The target is a pyridoxamine 5'-phosphate oxidase putative domain-containing protein from Actinomycetota, with the sequence: MAQVIEENGELVIRLSLREKIFALHGNPRAKAVDLIATTESENPWSKEVLRGVRAPGTGIPYLVLLGTMRFKSGKDFTAIYKRGPVRIYEFKAGEFKRWVVSI

The starting binder is an antibody Fv, comprising VH and VL: VH: EVQLVESGGGLVQPGGSLRLSCAASGFTSSTYLSNWVRQAPGKGLEWVGQIEPSNYDATTHYAESVKGRFTISRDDSKNSLYLQMNSLKTEDTAVYYCARHDFKNYIFFLYWGQGTTVTVSS VL: DIVMTQTPLSLSVTPGQPASISCKSSQSLYFLGFINALNWVLQKPGQSPQRLIYEASNRDSGVPDRFSGSGSGTDFTLKISRVEAEDVGVYYCMQDNDDITFGQGTKLEIK

Co-folded model of the target and the binder:
Amino acid sequence: MAQVIEENGELVIRLSLREKIFALHGNPRAKAVDLIATTESENPWSKEVLRGVRAPGTGIPYLVLLGTMRFKSGKDFTAIYKRGPVRIYEFKAGEFKRWVVSI
Amino acid sequence: EVQLVESGGGLVQPGGSLRLSCAASGFTSSTYLSNWVRQAPGKGLEWVGQIEPSNYDATTHYAESVKGRFTISRDDSKNSLYLQMNSLKTEDTAVYYCARHDFKNYIFFLYWGQGTTVTVSS
Amino acid sequence: DIVMTQTPLSLSVTPGQPASISCKSSQSLYFLGFINALNWVLQKPGQSPQRLIYEASNRDSGVPDRFSGSGSGTDFTLKISRVEAEDVGVYYCMQDNDDITFGQGTKLEIK
């Protein structure tokens, strides 16, 4: 469903229209050169992965977290479905500090 | 009463162009996905493409069979959807429907027009 | 792309008897883990398509309760408990989880 793709020097989270509506956000985009780390986690529903509060988006614990997570120094975009693993993309610049996306 | 009305169909030679229109009326939702779906004579339904709402950058998606030849656009001020068809082939002969996924009350409603016929032959 | 596979491709049914149509998707149609983006569409002879079932099991307005949808994930079924003459036409399963794709269609005829 949500998929990270690269086009024209950008990384893009391709969201369906249903996902955009429930995230209250269009496709997140970042320059590929701004990506500084990619890591994975088997436990996305933990304080080690998630930070901040959801504003805006859709969240149901252990089922979905789709949208923006805001904290004091910035925001992350999350597209997390169920309890499976996620990939975490960390950026040095752009709209979001990180993307947290189910794989 | 909601309504979708297609127009612009007709007879065209291979290699030619046509522009189809779909006029919408009676809809109150601003969040909707507009689609073109076609049906060749005696065949099943085939999705042609879609255009997303303007607040999601009016992103377009196309079936592989029409990429590069067909272009979907919208004019929100006229409540209209368009399909520009170029480099037409005999295989493009079909009834063309506009179909609207309308998001209201947390449900996607699906509405269909009555169709407009495109015939591509020499 | 999500591929939708219907079986059977045609049915011939005595009026009053049940009918069942299967649809399988190449990918899960679960959105948010509980919404199945699977629809059933009927095209009666000479008419535009009309949706019967949305989200796998919900009847659209005005659809008789002899129509029921079931299934989840990748496997879905449309059942007609008692087929009537007005039910003739072609039935399509249609996913709207990511773009749109249709099954091949199942033609329903009365014996």

The site centres on a target helix, L17 to F22, with its flanking loops and nearby strands. Initially, VH covers L17 and I21 and pairs VH E52 with K20, while VL meets F22 and offers acidic side chains to R14 and R18. Binder residues are marked VH or VL and target residues are unmarked, with numbering sequential along each chain. All structures and binding outcomes described here are computed, not measured. Each trial mutates the template, the best design up to that point.

## Trial 1: VL 34 and 96

Introducing F to Y at VL position 34 and D to E at VL position 96 is predicted to lower binding. In the template, VL F34 rests against I60, and VL D96 holds R18 through a salt bridge and a backbone hydrogen bond. The variant cannot be placed reliably on the target, so its contacts offer no explanation.

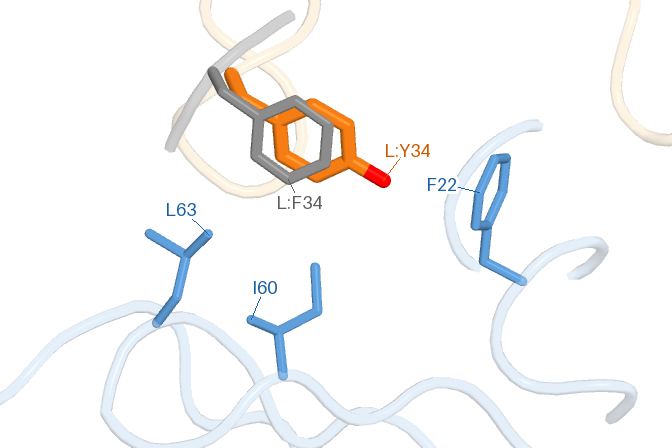
F to Y at VL position 34, with the old side chain in gray, the new in orange, and target F22, I60 and L63 in blue. The close-ups each come from a single predicted structure, whose polar contacts are dashed; the text follows the consensus of the predictions, so the two can differ.

## Trial 2: VH 52 and VL 97

When it comes to E to V at VH position 52 and N to D at VL position 97, modelled binding stays about where it was. Valine gives up the salt bridge to K20, while VL D97 gains backbone hydrogen bonds with S16, L17 and R18. Loss and gain may cancel, and the template is retained.

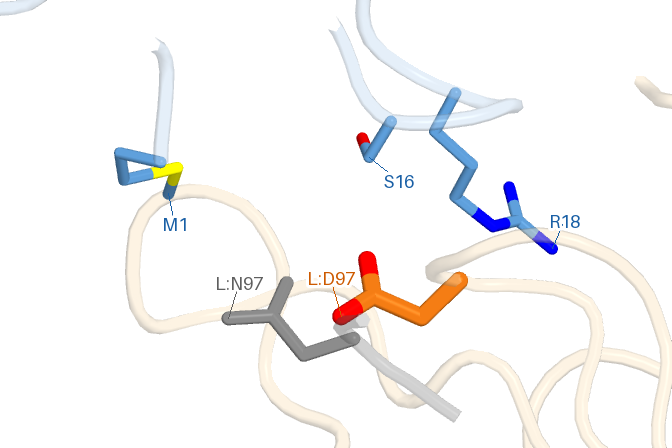
N to D at VL position 97, with target M1, S16 and R18.

## Trial 3: VH 56 and 108

Mutating Y to F at VH position 56 and F to L at VH position 108 is predicted to enhance affinity over the template. The VH 56 ring keeps K20 and H25 but exchanges L17 and I21 for the loop residues L24 and G26. VH L108 retains R18 and I21 while releasing L17. Elsewhere, VH H61 gains a hydrogen bond to K20, and VL D99 loses its salt bridge to R14. A ring without a hydroxyl may suit the loop better, although neither mutation is isolated. Both are carried forward.

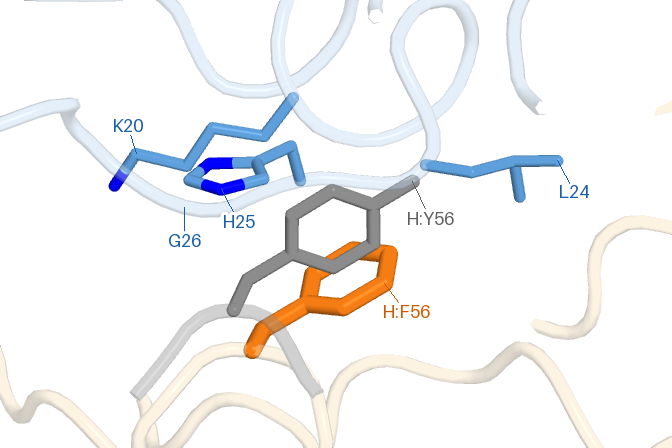
Y to F at VH position 56, with the old binder laid onto the new pose beside target K20, L24, H25 and G26.

## Trial 4: VL 31 and 98

It would seem that F to Y at VL position 31, with D to K at VL position 98, leaves predicted affinity far lower. VL Y31 hydrogen bonds to R18 but abandons E19 and F22. VL K98 loses the aspartate's salt bridge to R14 and its contact with S16, plausibly because like charges repel. Backbone hydrogen bonds from VL D96 and VL N97 to R18 also disappear, suggesting a wider disturbance of that binder loop.

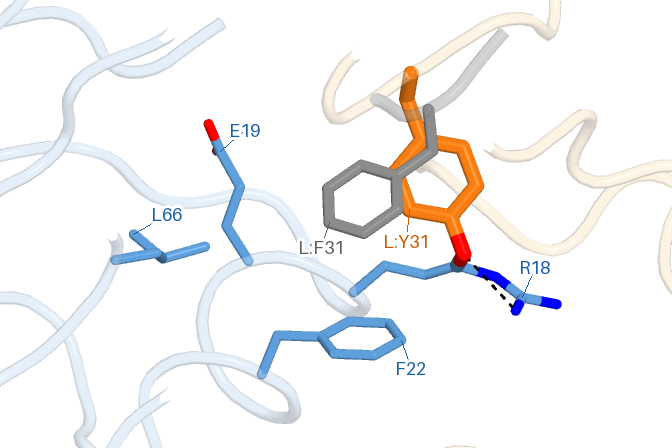
F to Y at VL position 31, with target R18, E19 and F22.

## Trial 5: VH 33 and VL 35

Introducing L to V at VH position 33 and I to L at VL position 35 is expected to leave binding essentially intact. The shorter valine still reaches L17 and I21. VL I35 only grazes R18 and F22, so the lack of a lasting contact from leucine probably costs little. Neither mutation is kept.

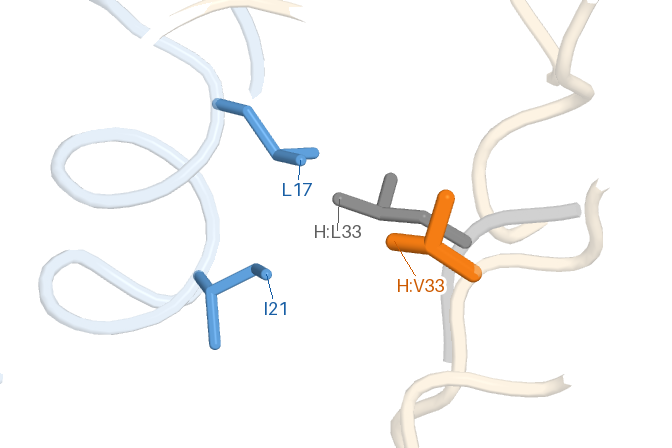
L to V at VH position 33, with target L17 and I21.

## Trial 6: VH 50

With Q to M at VH position 50, computed binding stays much as it was. Methionine settles against L17, which glutamine merely brushes. A nonpolar partner suits leucine chemically, but the added contact brings no evident advantage, and the template stands.

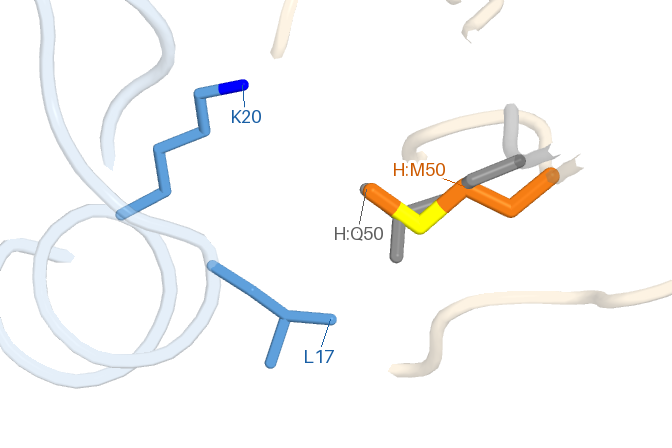
Q to M at VH position 50, with target L17 and K20.

## Trial 7: VH 108 and VL 96

Combining L to V at VH position 108 with D to I at VL position 96 is predicted to reduce affinity relative to the template. Valine no longer reaches R18 and I21. VL I96 touches L17 and keeps the backbone hydrogen bond to R18, but cannot form the salt bridge. The binder shifts, and VH H61 loses K20. Either the shorter side chain or the missing charge could be responsible.

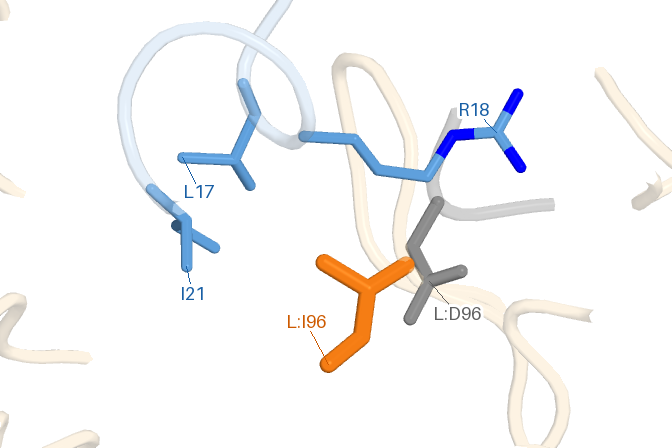
D to I at VL position 96, with target L17, R18 and I21.

## Trial 8: VL 34

It appears that F to L at VL position 34 leaves modelled affinity higher. Both side chains lie against L63, and elsewhere VH F103 loses contact with F22, so the contacts do not explain the gain. A smaller aliphatic group may simply fit this hydrophobic strand more comfortably. VL L34 enters the template.

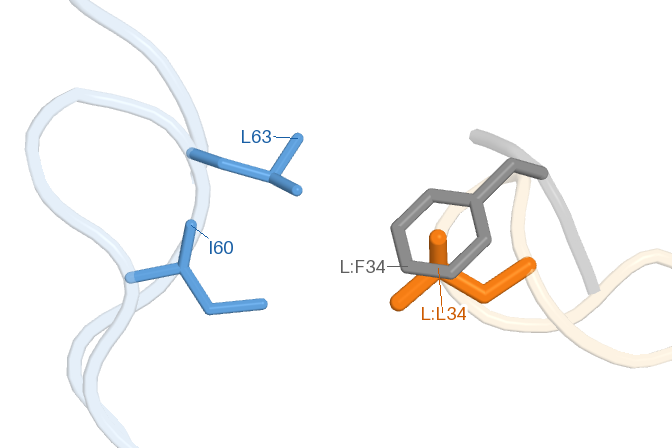
F to L at VL position 34, with target I60 and L63.

## Trial 9: VH 56 and 108

Introducing F to L at VH position 56 and L to F at VH position 108 is predicted to lower binding sharply. VH L56 trades G26 for I21, while VH F108 adds L17 to its contacts with R18 and I21. VL N97 loses its main-chain hydrogen bond with R18. The loop may prefer a flat ring, and extra bulk beside the helix may disturb the backbone pairing, but the effects cannot be separated.

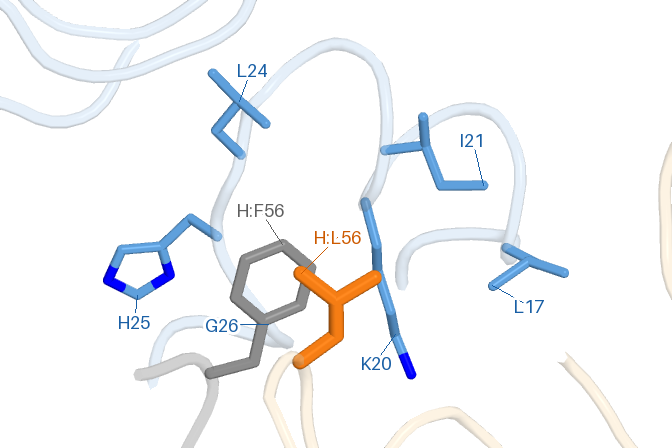
F to L at VH position 56, with target K20, I21, L24, H25 and G26.

## Trial 10: VH 56 and VL 96

When it comes to F to L at VH position 56 with D to E at VL position 96, predicted binding gets worse. Leucine again trades G26 for I21, and glutamate preserves the aspartate's bonds to R18. Although VH D57 gains a salt bridge to K20, VH L33 loses I21, VH L108 loses R18, and VL N97 loses its hydrogen bond to S16. The longer acid may displace its neighbours, though the missing ring could equally matter.

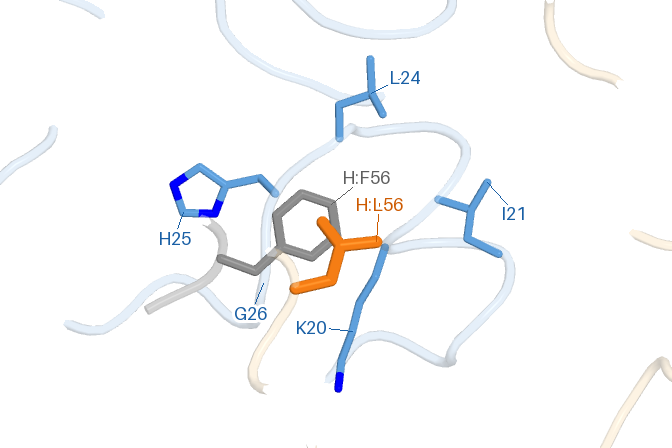
F to L at VH position 56, beside target K20, I21 and loop residues L24 to G26.

## Trial 11: VH 108 and VL 32

Pairing L to F at VH position 108 with L to M at VL position 32 is expected to reduce affinity. Phenylalanine meets R18 and I21 just as leucine does. VL M32 keeps F22 and V64 but loses Y81, and renewed contact between VH F103 and F22 apparently does not compensate. Branched leucine may fit better at either position.

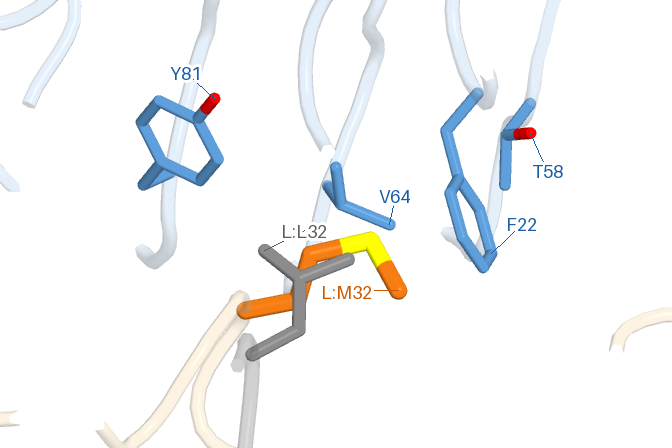
L to M at VL position 32, with target F22, V64 and Y81.

## Trial 12: VH 50 and VL 31

It would seem that Q to M at VH position 50, with F to L at VL position 31, leaves computed affinity lower. VH M50 again meets L17, while VL L31 keeps R18 but loses E19 and F22. A new salt bridge from VL E55 to R18 does not rescue the variant. Since the methionine alone is neutral on an earlier template, loss of the ring is the likelier cause.

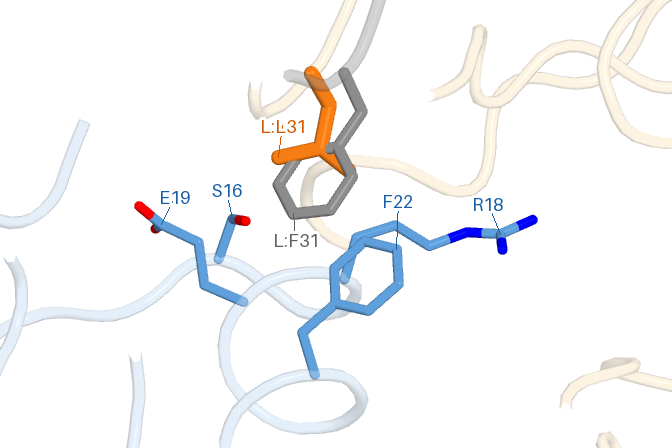
F to L at VL position 31, with target R18, E19 and F22.

## Trial 13: VL 100

Introducing I to F at VL position 100 is predicted to leave binding about the same. Isoleucine only skims L17, and phenylalanine makes no persistent contact with the target. The position appears peripheral, and the template is unchanged.

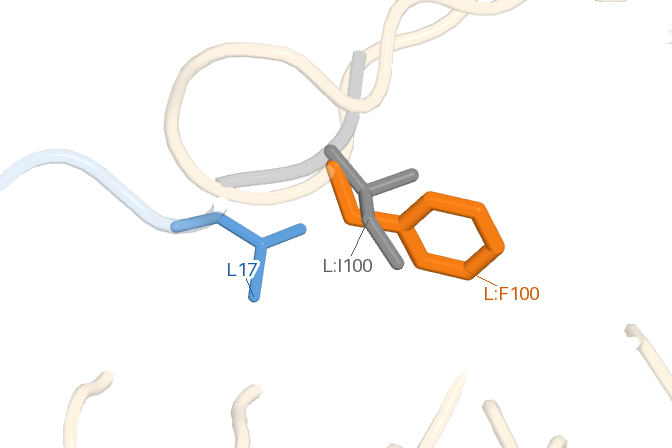
I to F at VL position 100, with target L17.

## Trial 14: VH 101 and VL 97

With H to I at VH position 101 and N to L at VL position 97, modelled binding gets better. VL L97 keeps the main-chain hydrogen bonds with L17 and R18, loses the bond to S16, and now lies against R18, whose aliphatic stem can suit a nonpolar neighbour. Neither residue at VH 101 steadily touches the target, so any contribution there is presumably indirect. The credit cannot be divided, and both mutations join the template.

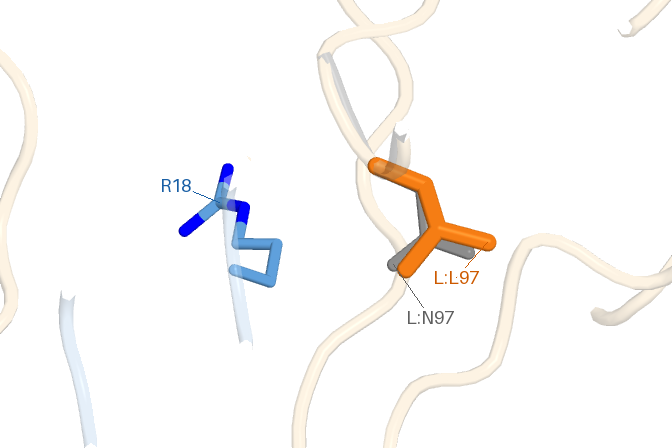
N to L at VL position 97, with target R18.

## Trial 15: VL 31

F to Y at VL position 31, compared with the template, is predicted to reduce affinity. Both rings cover R18, E19 and F22, so the contacts leave the decline unexplained. The mutation is isolated here, and one possible reason is that the added hydroxyl gives up water without finding an adequate partner.

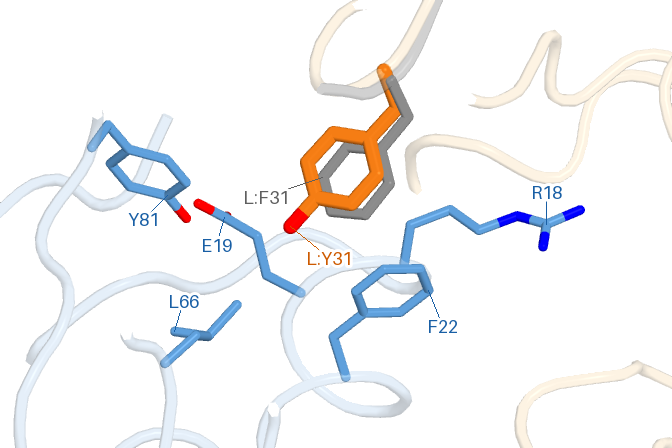
F to Y at VL position 31, with target R18, E19, F22, L66 and Y81.

## Trial 16: VH 33 and VL 35

It appears that L to F at VH position 33, with I to L at VL position 35, leaves predicted affinity higher. VH L33 touches only L17 in this template, whereas phenylalanine also spans K20 and I21. The VL 35 contact moves from F22 to R18. The same VL mutation brings no gain alongside valine in trial 5, which hints at the larger ring, although the templates differ. Both mutations are kept.

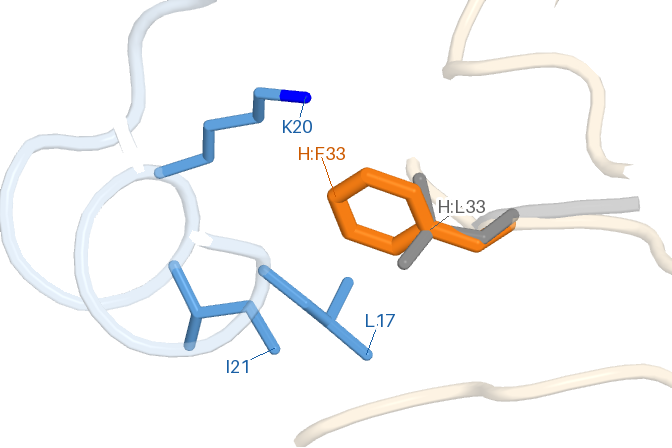
L to F at VH position 33, with target L17, K20 and I21.

## The resulting interface

The design from trial 16 is the best of the series, with a confidently modelled interface and far better predicted binding than the start. It carries F33, F56, I101 and L108 in VH, and L34, L35 and L97 in VL.

Its sequence is: VH: EVQLVESGGGLVQPGGSLRLSCAASGFTSSTYFSNWVRQAPGKGLEWVGQIEPSNFDATTHYAESVKGRFTISRDDSKNSLYLQMNSLKTEDTAVYYCARIDFKNYILFLYWGQGTTVTVSS VL: DIVMTQTPLSLSVTPGQPASISCKSSQSLYFLGLLNALNWVLQKPGQSPQRLIYEASNRDSGVPDRFSGSGSGTDFTLKISRVEAEDVGVYYCMQDLDDITFGQGTKLEIK

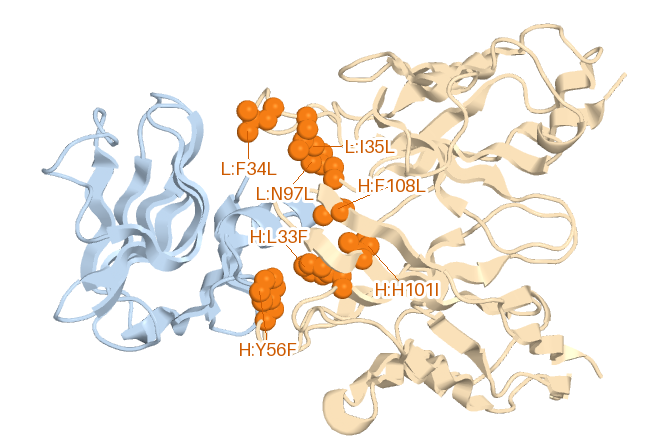
The whole final complex, with the target in pale blue, the binder in pale orange, and side chains that differ from the start as orange spheres.

The predictions favor hydrophobic cover for the target helix, bordered by acids that meet its basic residues and nearby R14. Phenylalanine is favored at VL 31 over R18, E19 and F22 and, on the evidence of paired mutations, at VH 56 against the L24 to G26 loop and at VH 33 across L17, K20 and I21. Leucine is favored at VL 34 beside L63. Less directly, it is also supported at VH 108 between R18 and I21, at VL 32 among F22, V64 and Y81, and at VL 97, whose backbone pairs with the start of the helix. VL D96, VL D98 and VH E52 form salt bridges with R18, R14 and K20 respectively, although the last is dispensable in one paired variant.

The predictions argue against tyrosine at VL 31, and probably leucine there too. Other mutations to avoid are implicated only in pairs: leucine at VH 56, valine or phenylalanine at VH 108, methionine at VL 32, tyrosine at VL 34, glutamate or isoleucine at VL 96, and lysine at VL 98. Added hydrophobicity at VH 50 or bulk at VL 100 makes little difference, suggesting that predicted binding depends more on matching each side chain's shape to its place than on adding nonpolar surface.